# Redesigning a minibinder for an OB-fold domain

The target is the RecQ mediated genome instability protein 1 OB-fold domain-containing protein from the Candida/Lodderomyces clade.

Target sequence: MSLVPSEFVNQESAIINHAVLLHIIRVEDISTSKFNQIEEWKEVSDPNNRSVDRLNKSTRLVREINFQDDDDQQTSSTNKSKGSSTYKLLLRDKDNHFIYAYELEPLNFLRKEQTNTPMPIKLGGRLLVKPGTMISRGVLLLNHKNCEYKGIHTSDASLVSLLNDGLSTREIDILSNS

Starting binder: NLARERFYSKSLKELKRLFKEYNKARAAGDKKRADELARRALAIIEAMRKVTKQNGGEMSEEAEDTADVIKANLQQ

The predicted pose of the binder on its target:
Amino acid sequence: MSLVPSEFVNQESAIINHAVLLHIIRVEDISTSKFNQIEEWKEVSDPNNRSVDRLNKSTRLVREINFQDDDDQQTSSTNKSKGSSTYKLLLRDKDNHFIYAYELEPLNFLRKEQTNTPMPIKLGGRLLVKPGTMISRGVLLLNHKNCEYKGIHTSDASLVSLLNDGLSTREIDILSNS
Amino acid sequence: NLARERFYSKSLKELKRLFKEYNKARAAGDKKRADELARRALAIIEAMRKVTKQNGGEMSEEAEDTADVIKANLQQ
Repeated sequence: MSLVPSEFVNQESAIINHAVLLHIIRVEDISTSKFNQIEEWKEVSDPNNRSVDRLNKSTRLVREINFQDDDDQQTSSTNKSKGSSTYKLLLRDKDNHFIYAYELEPLNFLRKEQTNTPMPIKLGGRLLVKPGTMISRGVLLLNHKNCEYKGIHTSDASLVSLLNDGLSTREIDILSNS
Repeated sequence: NLARERFYSKSLKELKRLFKEYNKARAAGDKKRADELARRALAIIEAMRKVTKQNGGEMSEEAEDTADVIKANLQQ
């Protein structure tokens, strides 16, 4: 009926036999350093950094410094889109069974939403995982063919509030203690 | 609006019944019957979608999720 993650933890690989509808509880960027992620969260949560005048000043100063590099190897890191991140998902079924998932290729739904935070989507949406999806050492392996993002449902409003309220504080804490 | 609510309630009840029979057929390895039950379930969902459109509304998110799950299982 639902995924039973404890049955798959001791297996090197398995395949799910039935579609499963899951909630996205957390998204972790596994390609950016924890230090950089913490700093990004602090920047978006700081009231002083939300001032339009301060933001405009900071943006202009950074551009002026970059104009000094004539043949710029540094631009490759600053020109990389945020969508080049690699994500690990924490998913939960209707019976409170939790499972991690890795994206095997960039999943479009993790790159379409503008949240203005380091979290790439608003949490609590539903993800349909299709039959034939591989589980490796207890982790789902996702590609664009084996899952479908359903978005946030109005019936899940309490869950969505729980997951997204206080998000910056919670993420900084998680990243600091891992 | 009462007649519409009764139609949806009856349709959802029938879908739950069909889903139970579908799971039985799959467990017994009866793919022909399982596919027949799944197609009947999708027909009910399409009828619900038609009624909803006729009244200027949209299908519930739960009904669309149920349809998507059934379709995903049919394609394996």

Every structure and outcome here reflects how a computer model sees the interface, and none comes from an experiment.

## The first helix and the tail

Would changing the binder's arginine 26 to leucine strengthen its grip? The starting design, our first baseline, has no reliable placement on the target, so its contacts are unknown. No, predicted binding stays roughly where it was. The mutant is just as hard to place, and Arg26 stays.

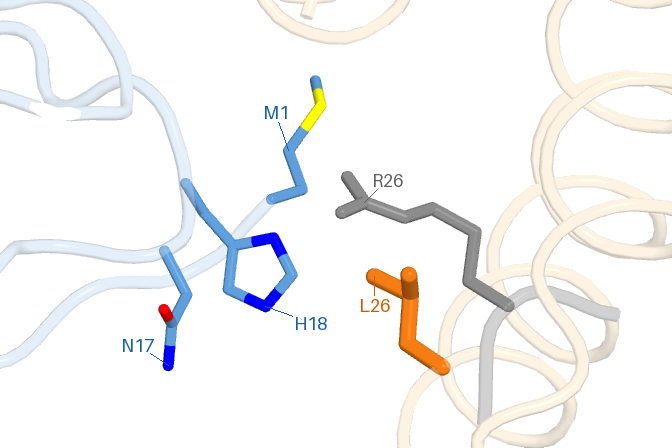
Arginine 26 to leucine, with the old side chain in gray, the new one in orange, and target Met1, Asn17 and His18 in blue. Dashes in these pictures mark polar contacts in a single prediction; the text counts only contacts that most of the models share.

Is binding diminished by switching glutamine 76 to asparagine, at the binder's tail? No, it is predicted to be undiminished. The shorter amide leaves the docking uncertain, and the baseline is kept.

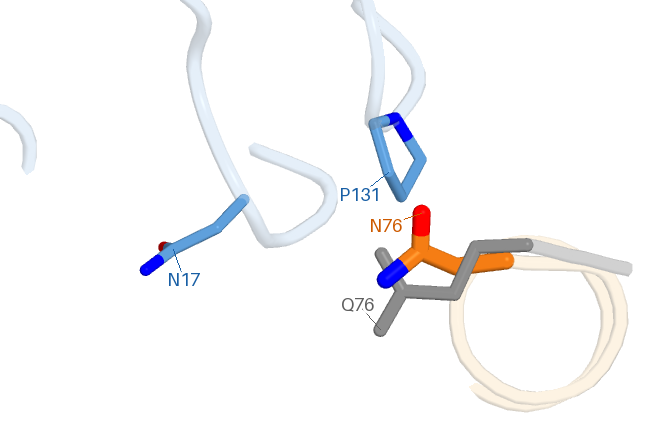
Glutamine 76 to asparagine, with target Asn17 and Pro131.

## Along the third helix

Does changing the binder's aspartate 65 to glutamine weaken or strengthen binding? It weakens predicted binding. Losing the negative charge may matter, but neither version docks clearly enough to show how.

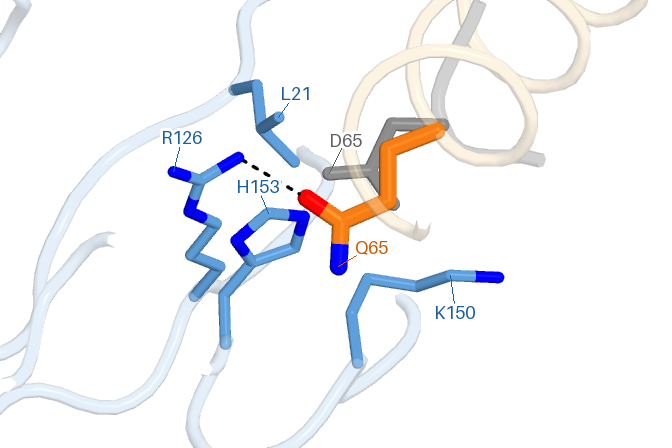
Aspartate 65 to glutamine, with target Leu21, Arg126, Lys150 and His153.

Would alanine 72 to threonine, farther along this helix, tighten the binder's hold? No, the modelled grip weakens, and the placement stays unresolved. Threonine branches close to the backbone and suits helices less well than alanine, which could explain the loss.

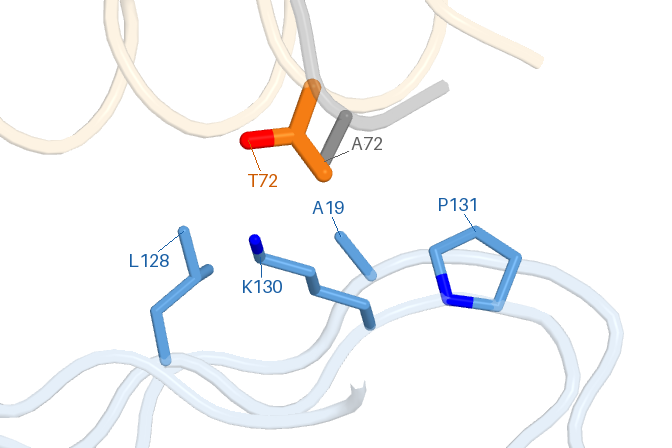
Alanine 72 to threonine, with target Ala19, Leu128, Lys130 and Pro131.

Is binding diminished in the alanine 72 to aspartate mutant? Yes, the prediction is weaker, again without dependable contacts. Both replacements are larger, more polar and poorer helix formers than alanine, and any of those traits might be responsible.

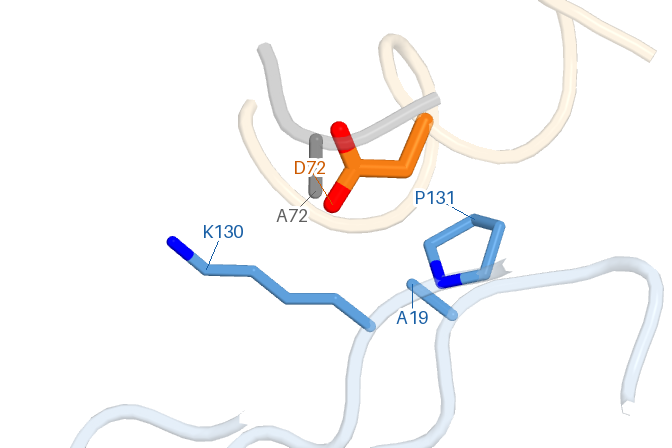
Alanine 72 to aspartate, with target Ala19, Lys130 and Pro131.

Does changing the binder's valine 69 to isoleucine weaken or strengthen binding? It strengthens predicted binding, and this mutant becomes the baseline. The binder now takes a definite position, with Ile69 against target Leu21. The extra carbon plausibly lets the two hydrophobic side chains fit together more snugly.

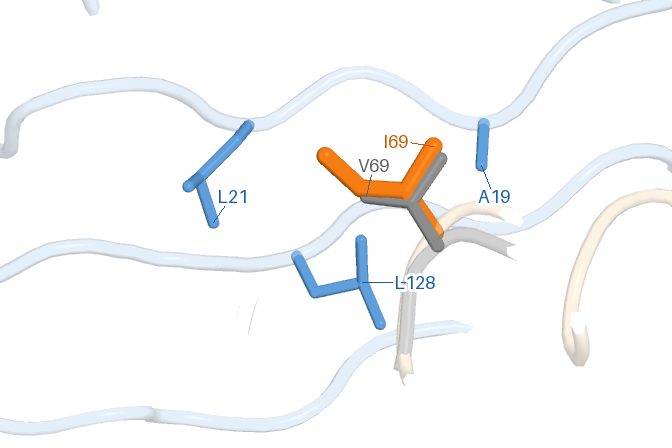
Valine 69 to isoleucine, with target Ala19, Leu21 and Leu128.

Would isoleucine 69 to phenylalanine, at that contact with target Leu21, strengthen the grip? No, predicted binding is far weaker, and the binder loses its defined placement. The site seems selective about size and shape: valine may fall short, while a rigid aromatic ring is probably too bulky.

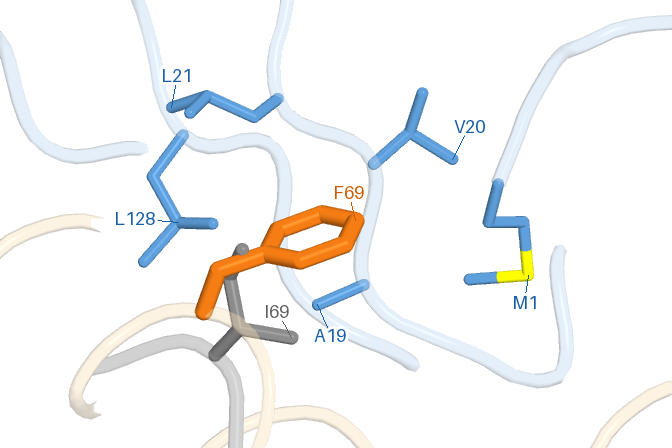
Isoleucine 69 to phenylalanine, with target Ala19, Val20, Leu21 and Leu128.

In the baseline, binder Asp65 rests against target Leu21 and His153, hydrogen bonds to that histidine and forms a salt bridge with target Arg126. Is binding diminished in the aspartate 65 to tyrosine mutant? Yes, computed binding drops, and the docking becomes uncertain. Tyrosine and the earlier glutamine both add length and remove the charge, suggesting that Arg126 favors a compact, acidic partner here.

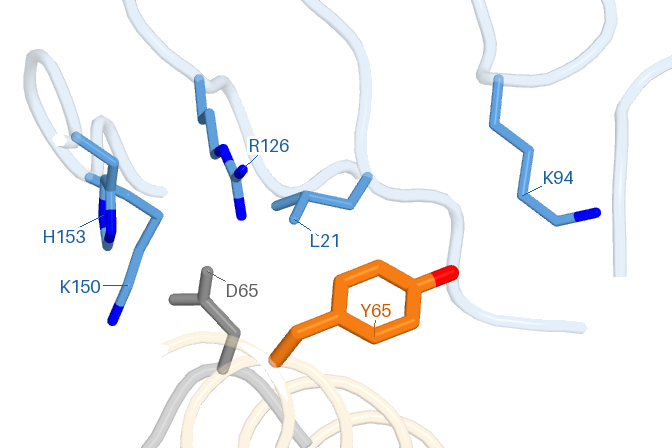
Aspartate 65 to tyrosine, with target Leu21, Arg126, Lys150 and His153.

## Facing the target's His153 loop

Binder Glu61 lies against target His153 and hydrogen bonds to both the backbone and side chain of target Thr154. Does glutamate 61 to tyrosine weaken or strengthen binding? Neither; the prediction is steady, so the baseline stands. Tyrosine still touches His153 but loses the hydrogen bonds, so perhaps they contribute little or the ring compensates.

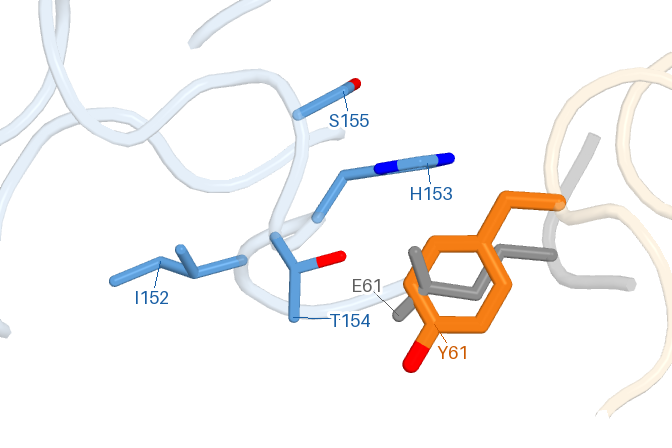
Glutamate 61 to tyrosine, with target Ile152, His153, Thr154 and Ser155.

Would glutamate 61 to proline strengthen the hold on the same loop? No, modelled binding is about the same, and proline is not adopted. It too keeps only the His153 contact, further suggesting that glutamate's bonds to Thr154 are dispensable.

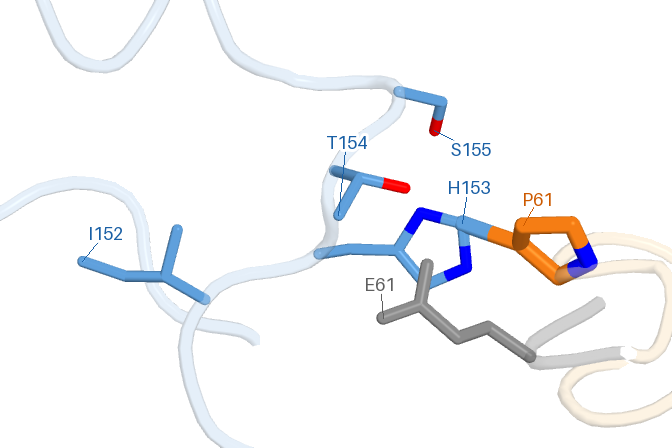
Glutamate 61 to proline, with target Ile152, His153, Thr154 and Ser155.

Is binding diminished when the charge is reversed, taking glutamate 61 to arginine? No, it is predicted to be enhanced, and Arg61 joins Ile69 in the baseline.

The arginine lies against target Arg126, His153 and Asp156, makes a backbone hydrogen bond with His153, hydrogen bonds to Ser155 and forms a salt bridge with Asp156. Binder Glu58 also gains contact with His153 and Thr154, hydrogen bonding to the latter. Arginine's length and positive charge probably let it engage Asp156 in a way glutamate, tyrosine and proline cannot.

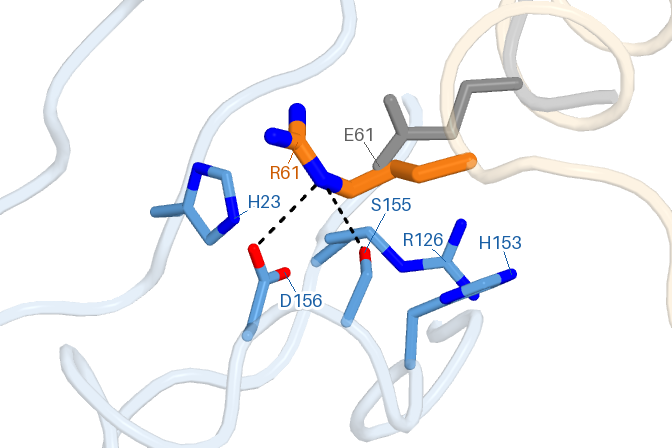
Glutamate 61 to arginine, with the old binder overlaid on the new pose beside target His23, Arg126, His153, Ser155 and Asp156.

## Around the target's Pro131 and Ala19

The binder's last residue now leans on target Pro131. Does glutamine 76 to asparagine weaken or strengthen binding in this setting? Neither; predicted binding holds steady, and Gln76 remains. Asparagine also reaches Pro131, so this contact appears to tolerate either length.

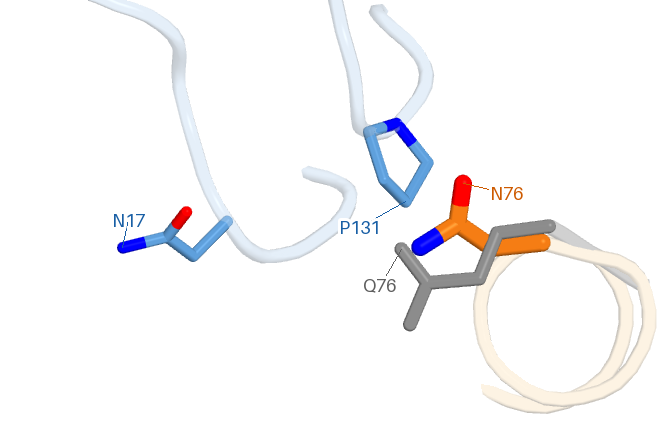
Glutamine 76 to asparagine, with target Asn17 and Pro131.

Binder Asn73 touches target Ala19 and hydrogen bonds to its backbone. Would asparagine 73 to tyrosine improve the grip? No, the computed grip is much weaker. Tyrosine makes no lasting contact with the target. A small amide can bond to a backbone at close range, a geometry the large ring probably cannot reproduce.

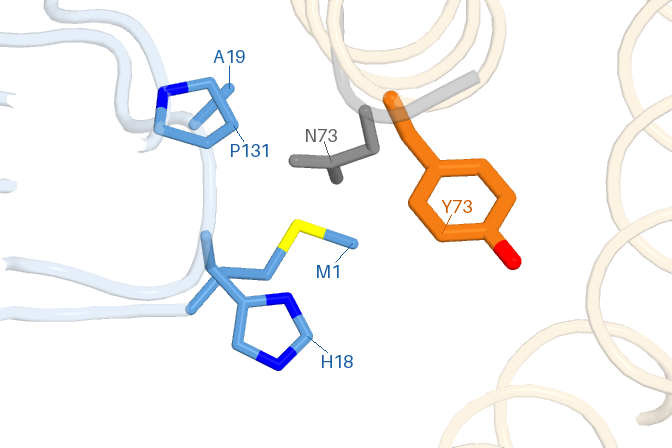
Asparagine 73 to tyrosine, with target Met1, His18, Ala19 and Pro131.

## The second helix and position 67

Neither Arg49 in the binder's second helix nor Ala67 in its third touches the target consistently. Is binding diminished by combining arginine 49 to glutamate with alanine 67 to glycine? No, predicted binding improves, and both substitutions enter the baseline.

Neither new residue has a steady target partner, so the contacts do not explain the gain. Altered overall charge or helix packing might contribute, but neither substitution is tested alone, so neither can take the credit.

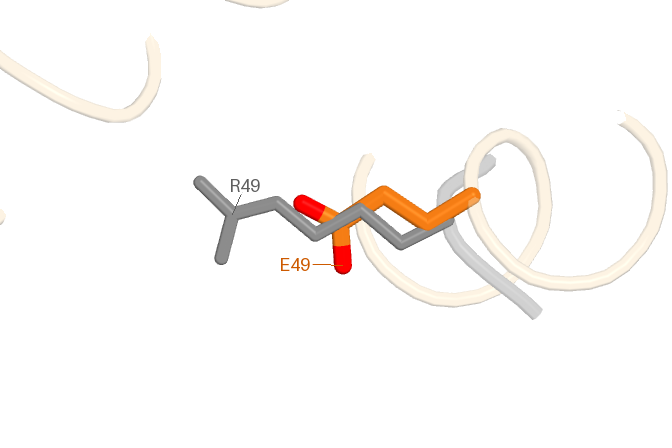
Arginine 49 to glutamate, with the old binder overlaid on the new pose and no target residue near enough to draw.

Binder Thr52, in the second helix, also lacks a regular target contact. Does threonine 52 to valine weaken or strengthen binding? Neither; modelled binding is level, and the baseline is unchanged. Valine swaps a hydroxyl for a methyl group and likewise finds no partner, which may be why it matters so little.

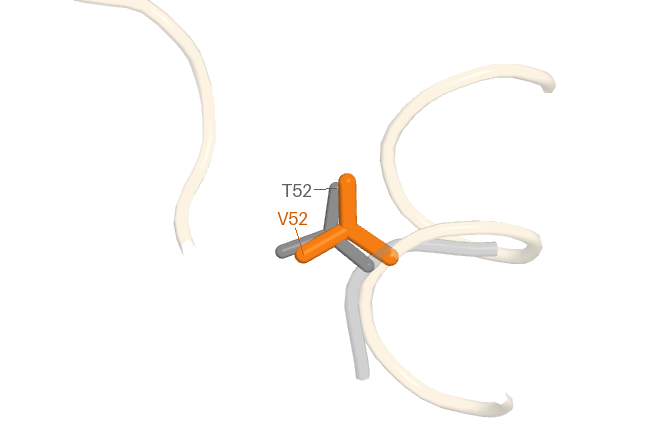
Threonine 52 to valine, with no target residue near enough to draw.

Binder Arg40, on the same helix, has no stable target contact either. Would arginine 40 to glutamine, together with threonine 52 to valine, strengthen the grip? No, predicted binding stays about where it was, and the pair is not kept. Neither new residue engages the target, and since valine alone changes little, glutamine probably does little too.

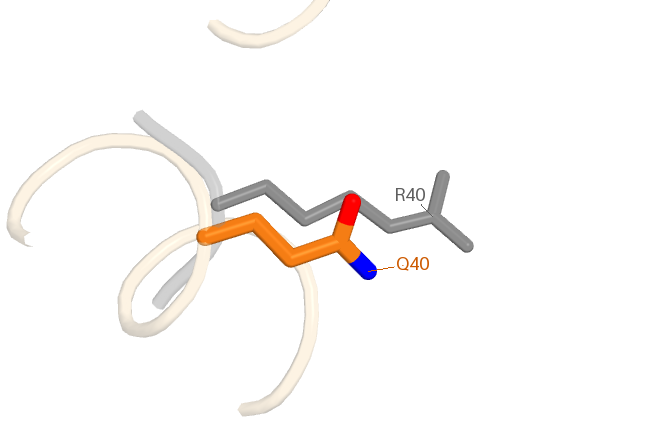
Arginine 40 to glutamine, with no target residue near enough to draw.

## What this target wants from a binder

The best design carries valine 69 to isoleucine, glutamate 61 to arginine, arginine 49 to glutamate and alanine 67 to glycine. It is predicted to bind far better than the start, with a confidently modelled interface.

Final binder: NLARERFYSKSLKELKRLFKEYNKARAAGDKKRADELARRALAIIEAMEKVTKQNGGEMSREAEDTGDIIKANLQQ

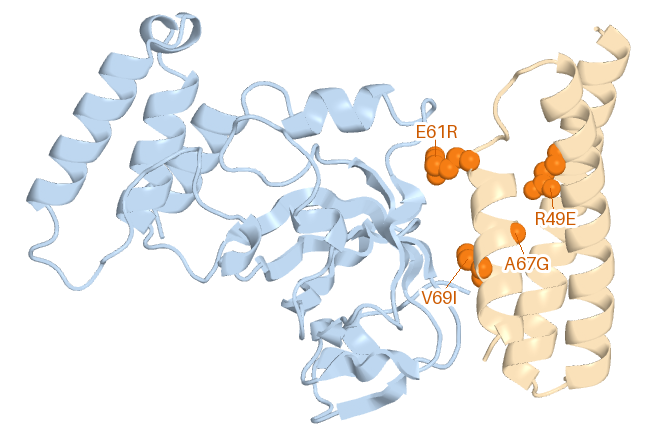
The final complex, with the target in pale blue, the binder in pale orange and side chains that differ from the start as orange spheres.

The predictions favor an interface carried mainly by the binder's third helix. Position 69 does best with a medium-sized hydrophobic side chain, isoleucine, against target Ala19 and Leu21. Position 73 favors a small amide bonded to the Ala19 backbone. Complementary charges suit positions 65 and 61, with aspartate facing target Arg126 and arginine reaching target Asp156.

Other modelled contacts surround these, though no mutant tests them. Binder Glu64 and Asp68 form salt bridges with target Arg126 and Lys150, respectively, while binder Glu58 and Met59 hold the His153 loop. Binder Arg26 hydrogen bonds to the backbone of target Asn17, but it is varied only before the docking settles, so that bond's value is unknown.

The predictions also favor Glu49 and Gly67 as a pair, for unclear reasons, and tolerate the substitutions tried at binder positions 40, 52 and 76. They argue against removing the acid at 65, replacing alanine at 72 with threonine or aspartate (at least in the starting design), and putting bulky aromatic rings at 65 or, especially, at 69 and 73.